A protein surface that mixes valines, leucines and prolines with charged side chains poses a two-part chemical problem. A binder has to shield the nonpolar atoms from water while compensating any polar group that it buries along the way. Here a nanobody meets such a surface on an Asp23 family protein from Pseudonocardiaceae.

Target sequence: MTAPLADTVAEAVLAHPAVHRLDPGPFGALASYLPGRRVEGVRAAGPGEPVEIGVVLKLGGPVPEVVADLRARVREVAGDVPVDVTVTDVVLAGDD

Starting nanobody: EVQLVESGGGLVQAGGSLRLSCVASGIISNSILMAWYRQPPGNERDWVATILGKYIDYADSVKGRFTVSRDNAKNTLYLQMNSLEPEDTATYYCWDNSGEIWGQGTLVTVSS

Every structure and outcome below is computed by structure prediction, and none comes from a binding experiment. Residues are numbered sequentially along each chain, without an antibody numbering scheme. Each mutant is made from, and compared with, the baseline, meaning the best design so far.

## Glutamate at position 54

K54E is disfavored by the calculation. The binder's Lys54, in CDR2, has no steady contact with the target, yet the mutant cannot be docked with confidence. The contacts do not explain this, although reversing a charge near an acidic target could be unfavorable even at a distance.

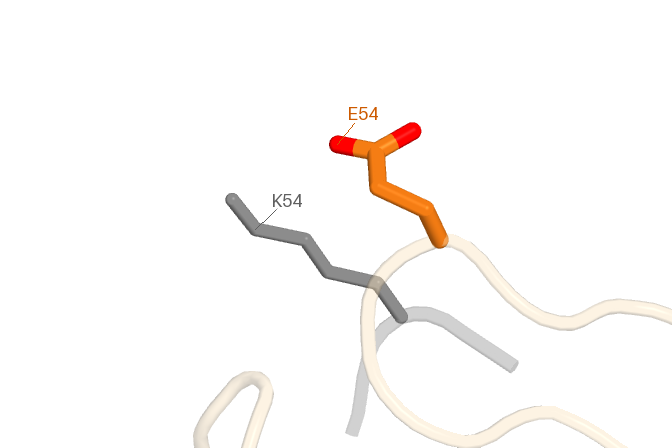
The K54E site, with no target residue near enough to draw; close-ups show the old side chain in gray, the new one in orange and target residues in blue. Dashes in these pictures mark polar contacts in a single prediction; the text counts only contacts that most of the models share.

## Threonine at 52, methionine at 100

The calculation strongly disfavors L52T+E100M. In the baseline, Leu52 of CDR2 rests against target Val87, while Glu100 of CDR3 lies along target Arg71 and forms a salt bridge with it. Threonine offers less nonpolar surface, methionine has no charge, and no reliable pose emerges. Either replacement could be responsible.

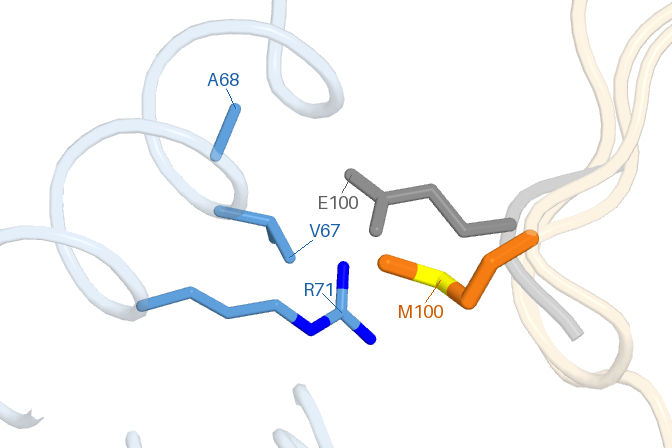
E100M overlaid on the earlier pose, with target Val67, Ala68 and Arg71.

## Serine at position 55

Y55S is heavily disfavored. The binder's Tyr55, in CDR2, covers target Leu59 and Val90, and with serine the placement of the nanobody becomes uncertain. A side chain this small and polar probably leaves both hydrophobic residues exposed.

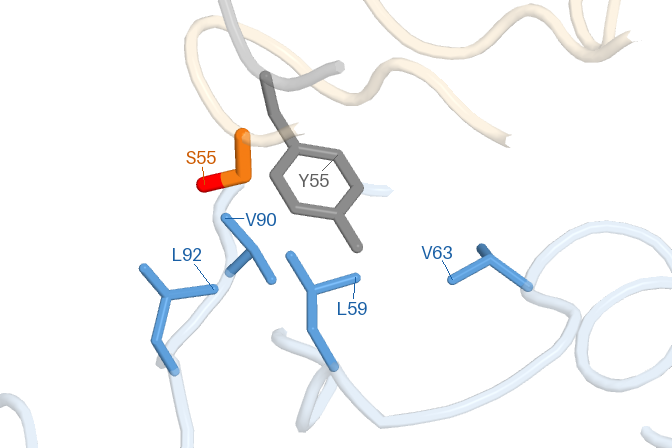
Y55S beside target Leu59, Val63, Val90 and Leu92.

## Lysine at position 55

Y55K is also disfavored, though less severely than serine. Lysine's methylene groups might imitate some of the tyrosine's contact with target Leu59 and Val90, but a flexible, charged chain is a poor substitute for a flat ring. The prediction settles on no dependable pose.

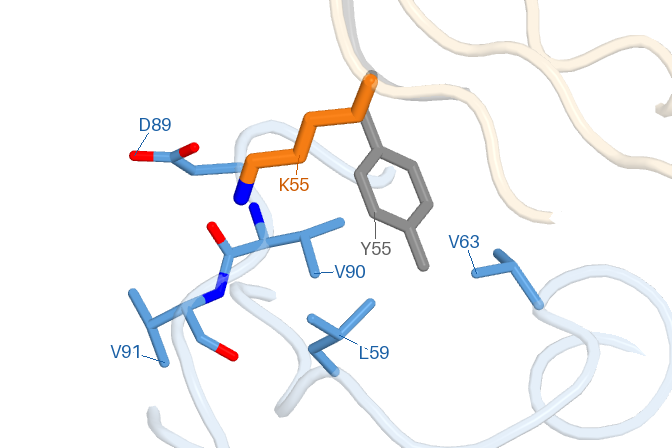
Y55K placed on the earlier pose, near target Leu59, Val63, Asp89, Val90 and Val91.

## Glutamine at position 100

E100Q is disfavored by a wide margin. Glutamine has nearly the shape of the binder's Glu100 and can still form hydrogen bonds, but it cannot make the salt bridge to target Arg71. The complex is no longer confidently predicted, which suggests that the negative charge itself matters.

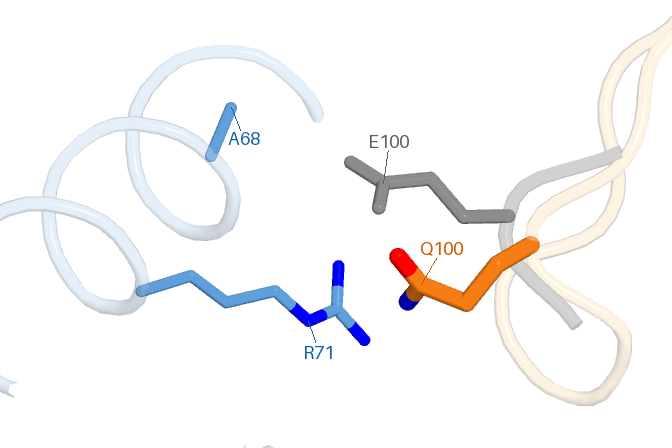
E100Q superimposed on the earlier pose, with target Ala68 and Arg71.

## Arginine at position 55

The calculation comes down firmly against Y55R, and finds no convincing pose. Arginine is large and ends in a planar group, but that group is charged and strongly hydrated. Taken with serine and lysine, this implies that target Leu59 and Val90 need a broad, mostly nonpolar partner, and that length alone is not enough.

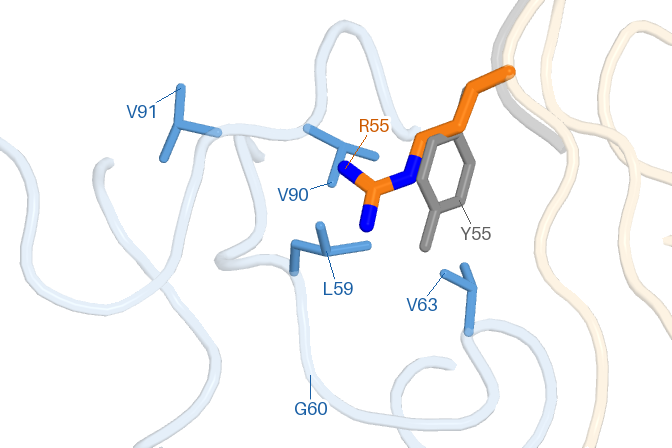
Y55R laid over the earlier pose, among target Leu59, Gly60, Val63, Val90 and Val91.

## Proline at position 52

L52P is strongly disfavored. The binder's Leu52 reaches out to target Val87, whereas proline folds back onto its own backbone, removing an amide hydrogen and restricting the chain. Lost contact, a distorted CDR2 or both could explain why the mutant has no well-defined binding mode.

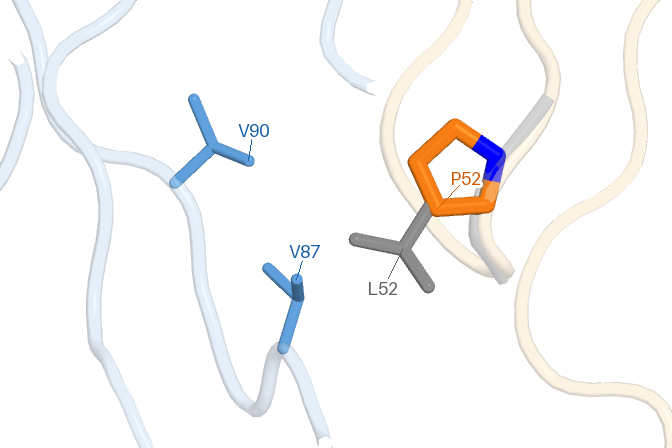
L52P on the earlier pose, facing target Val87 and Val90.

## Serine at 55, asparagine at 57

Y55S+D57N falls far behind the baseline in the calculation. The binder's Asp57 only grazes target Leu59 and Gly61, and neutralizing it does not restore a trustworthy pose once the ring at 55 is gone. Since Y55S alone is already very costly, little can be learned about D57N.

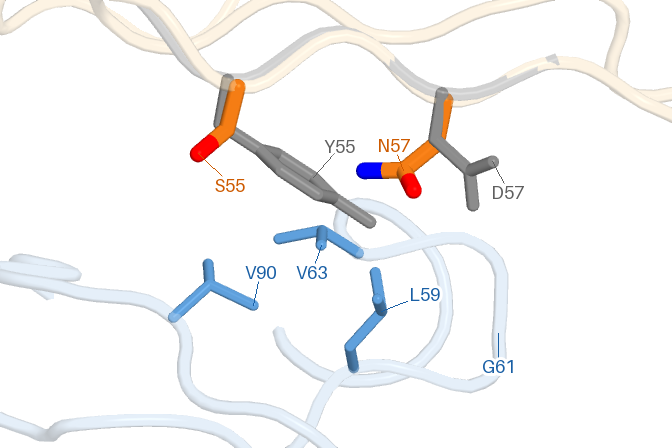
Y55S+D57N overlaid on the earlier pose, with target Leu59, Gly61, Val63 and Val90.

## Arginine at 55, phenylalanine at 97

Y55R+N97F is sharply disfavored. Besides giving up the tyrosine over target Leu59 and Val90, it removes Asn97 of CDR3, which hydrogen-bonds to target Arg71 and to the backbone of target Val85. Phenylalanine's side chain can form neither bond. The docking is unresolved, but Y55R does that by itself, so the share due to N97F is unknown.

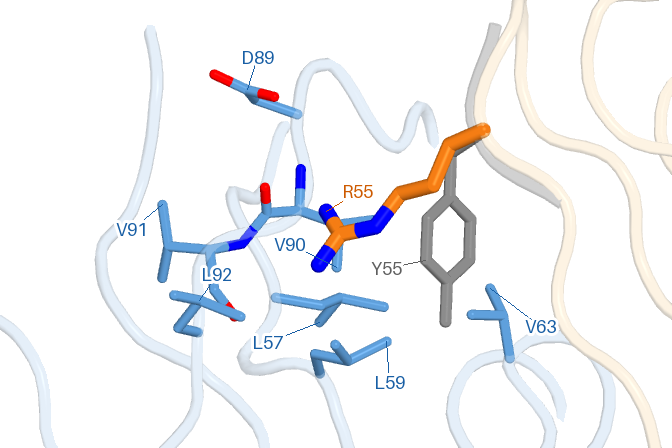
Y55R from the double mutant, set on the earlier pose near target Leu57, Leu59, Val63 and Asp89 through Leu92.

## Histidine at position 97

The calculation strongly disfavors N97H. Histidine can donate and accept hydrogen bonds, but its ring is bulkier than the asparagine amide and holds its polar atoms in different places. No credible pose results, so reaching both target Arg71 and the Val85 backbone probably takes precise geometry.

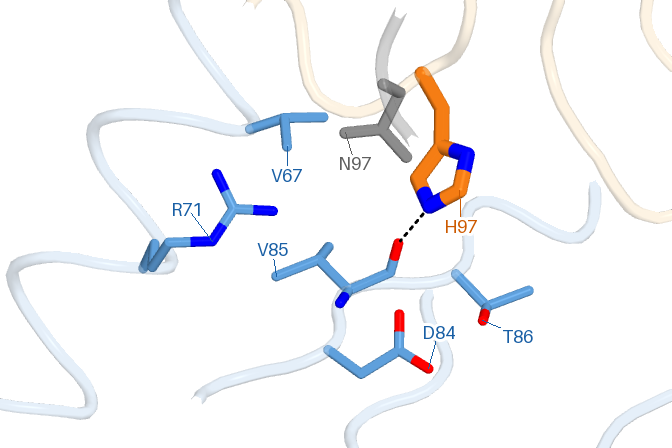
N97H with target Val67, Arg71, Asp84, Val85 and Thr86.

## Arginine at position 97

N97R is likewise heavily disfavored, and its position on the target is uncertain. A short, neutral side chain bonded to target Arg71 and Val85 gives way to a long, positive one. Crowding and repulsion from Arg71 are both plausible causes, and the nearby target Asp84 apparently offers no rescue.

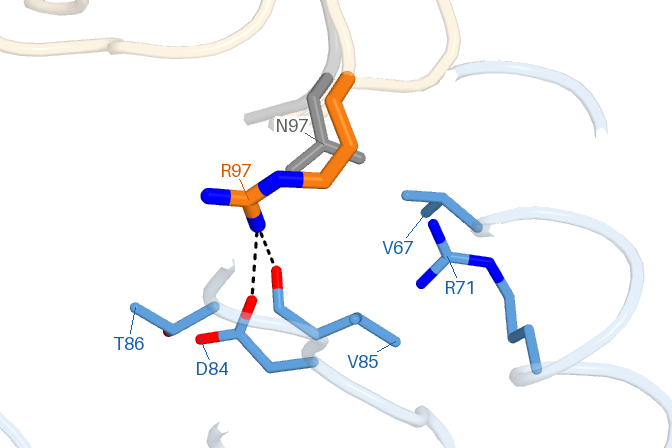
N97R beside target Val67, Arg71, Asp84, Val85 and Thr86.

## Tyrosine at 50, lysine at 98

T50Y+S98K is favored by the calculation and becomes the baseline. In CDR2, Thr50 touches only target Pro64, whereas Tyr50 spreads across Pro62, Val63 and Pro64. The binder's Ala35 also gains contact with target Pro64, and its Leu52 with target Val63. Position 98, in CDR3, has no steady contact as either serine or lysine.

Aromatic rings sit well against prolines, so wider coverage by Tyr50 is a reasonable explanation. Neither replacement is tested alone, however, and the gain belongs to the pair.

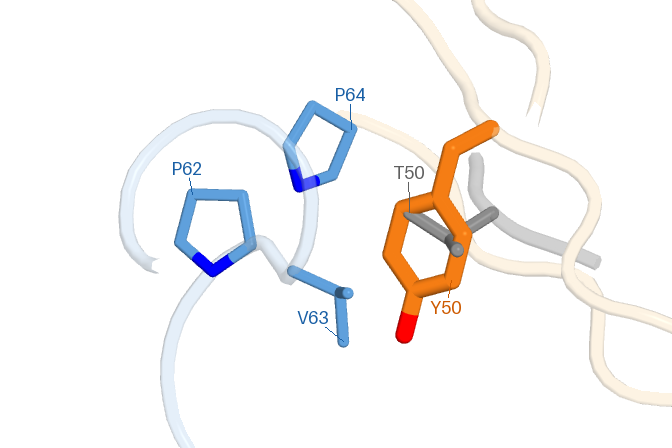
T50Y against target Pro62, Val63 and Pro64.

## Aspartate at position 97

Against the new baseline, N97D is strongly disfavored. Residue 97 keeps a backbone hydrogen bond with target Arg71, but loses its other bond to Arg71 and the one to the Val85 backbone. Instead it touches target Val87 and bonds to that residue's backbone, while the binder's Lys98 gains a salt bridge with target Asp84.

Farther away, binder Ala35 loses target Pro64, and binder Tyr37 loses its hydrogen bond and packing with target Glu65. Aspartate lacks the amide's hydrogen bond donor, which may push the interface into a poorer arrangement despite the new salt bridge.

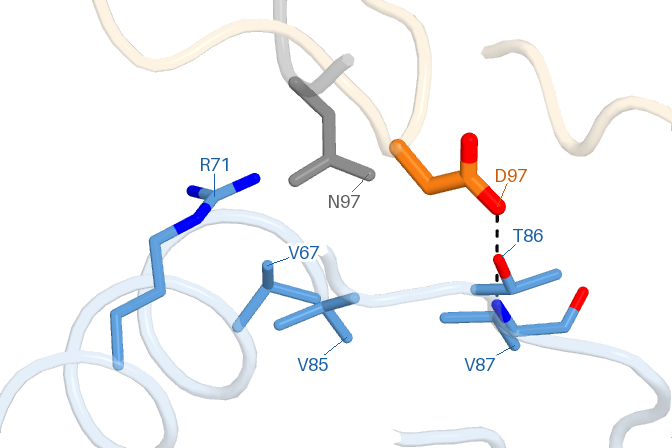
N97D with target Val67, Arg71, Val85, Thr86 and Val87.

## Methionine at 50, aspartate at 97

Y50M+N97D is disfavored by a large margin. On top of disturbing the bonds to target Arg71 and Val85, it trades the ring covering target Pro62, Val63 and Pro64 for a flexible chain. Unlike N97D alone, it yields no reliable pose. That hints at a role for Tyr50, though the aspartate already suffices for a large loss.

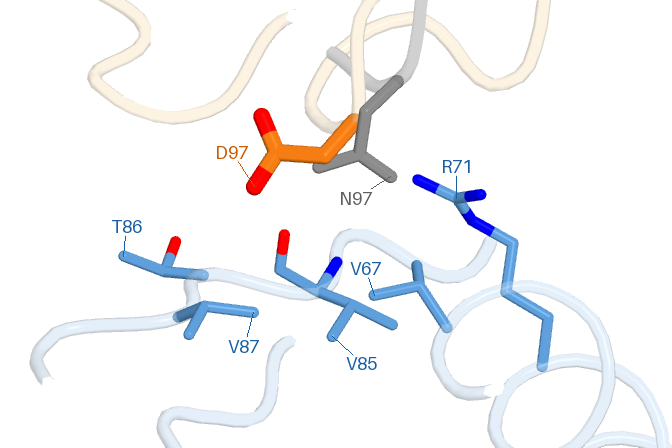
N97D from the double mutant, near target Val67, Arg71, Val85, Thr86 and Val87.

## Aspartate at position 100

The calculation favors E100D, which is carried forward. In the baseline, Glu100 forms salt bridges with target Arg71 and Arg75. The shorter Asp100 gives up Arg75 but keeps both the packing and the salt bridge with Arg71, and the binder's Trp95 gains contact with target Val67.

Unlike glutamine or methionine, aspartate preserves the charge, and its shorter reach may let CDR3 settle more snugly. Having more salt bridges does not necessarily make a better design.

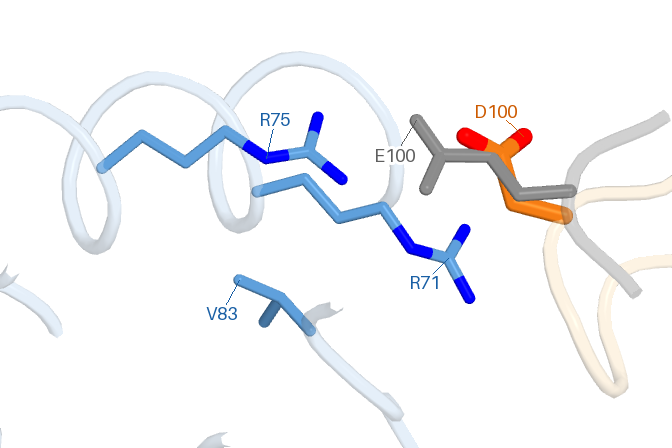
E100D alongside target Arg71, Arg75 and Val83.

## Phenylalanine at position 29

The calculation is essentially indifferent to S29F, so the baseline keeps its serine. Neither side chain at this CDR1 position makes steady contact with the target. A hydrophobic ring presumably adds little when it has nothing to bury against.

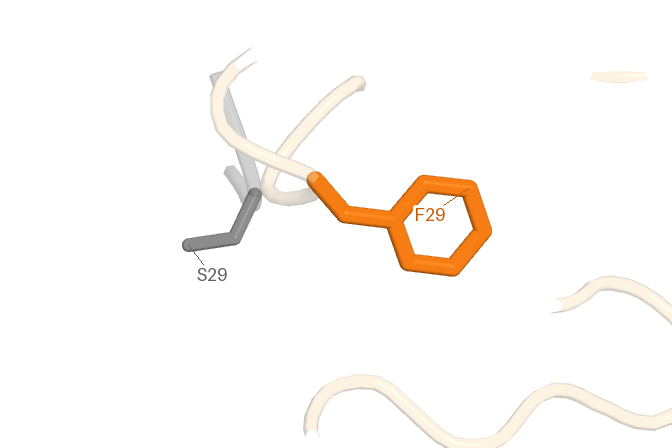
The S29F site, with no target residue close enough to be drawn.

## Lysine at position 32

I32K is favored and joins the baseline. Neither Ile32 nor Lys32, in CDR1, steadily touches the target, so direct contacts cannot account for the gain. A longer-range attraction to the acidic target is possible and would agree with the K54E result, but this remains an inference.

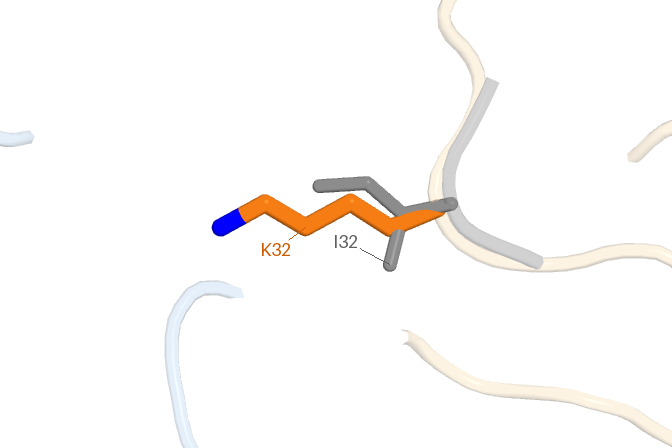
The I32K site, where no target residue lies within drawing range.

## Tryptophan at position 97

N97W is steeply disfavored, and the prediction cannot place the mutant reliably. The indole is far larger than the amide that helps link the binder to target Arg71 and Val85. Together with histidine, arginine and aspartate, it points to a position that is selective for both size and hydrogen bonding pattern.

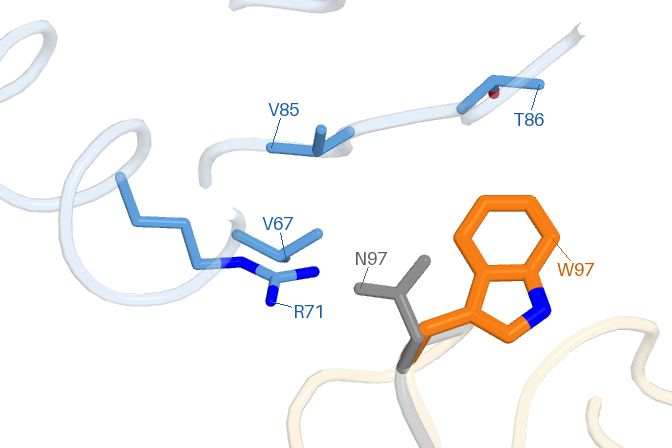
N97W superimposed on the earlier pose, with target Val67, Arg71, Val85 and Thr86.

## Arginine at position 33

The calculation strongly disfavors L33R. In the baseline, Leu33 of CDR1 nestles against target Val63 and Val67, and arginine leaves the docking uncertain. Burying a charge against valines is probably the cost. A positive charge helps at neighboring position 32, but that side chain is out of steady contact with the target.

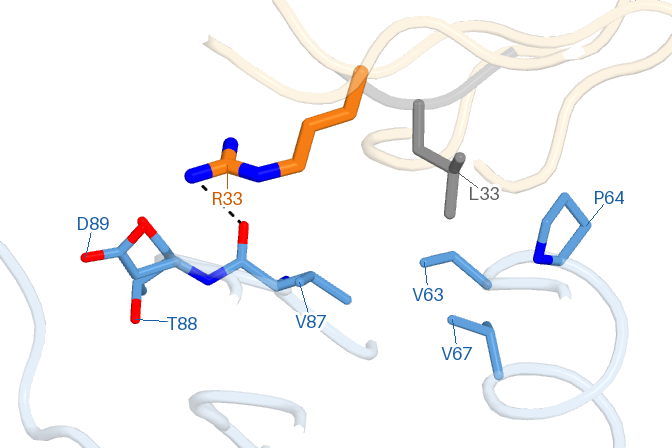
L33R among target Val63, Pro64, Val67, Val87, Thr88 and Asp89.

## What the target asks of a binder

The best design carries I32K+T50Y+S98K+E100D. The calculation favors it strongly over the starting nanobody and predicts its interface with confidence.

Final nanobody: EVQLVESGGGLVQAGGSLRLSCVASGIISNSKLMAWYRQPPGNERDWVAYILGKYIDYADSVKGRFTVSRDNAKNTLYLQMNSLEPEDTATYYCWDNKGDIWGQGTLVTVSS

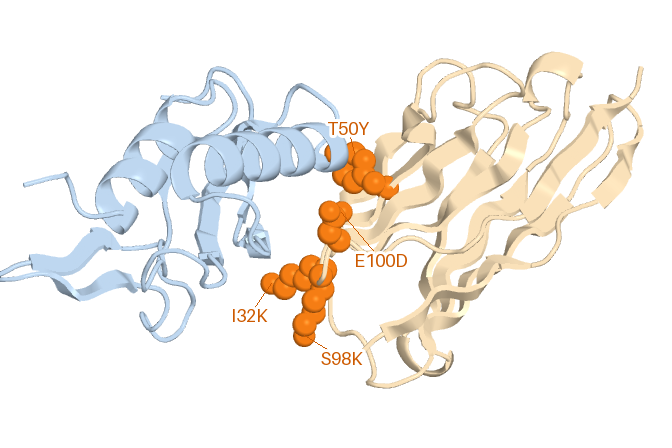
The whole final complex, with the target in pale blue, the binder in pale orange and the side chains that differ from the start as orange spheres.

The predictions favor broad nonpolar coverage of target Pro62, Val63, Pro64 and Val67. The binder supplies it with the rings of Tyr37, Trp47, Tyr50 and Trp95, together with Leu33 and Ala35, and Tyr37 also hydrogen-bonds to target Glu65. Of these, Ala35, Tyr37, Trp47 and Trp95 are never varied, so their roles rest on modelled contacts alone. Binder Leu52 extends the coverage to target Val87, and binder Tyr55 to target Val90.

At the polar part of the site, the predictions favor asparagine at binder position 97, linking target Arg71 and the Val85 backbone. They also favor an acid at position 100 to pair with Arg71, with aspartate preferred to glutamate. Lysine is favored at binder position 32 and preferred to glutamate at 54, although neither makes steady contact.

The changes to avoid, by the same predictions, are arginine at binder position 33, proline at 52, small or positive side chains at 55, bulky or charged ones at 97, and loss of the negative charge at 100.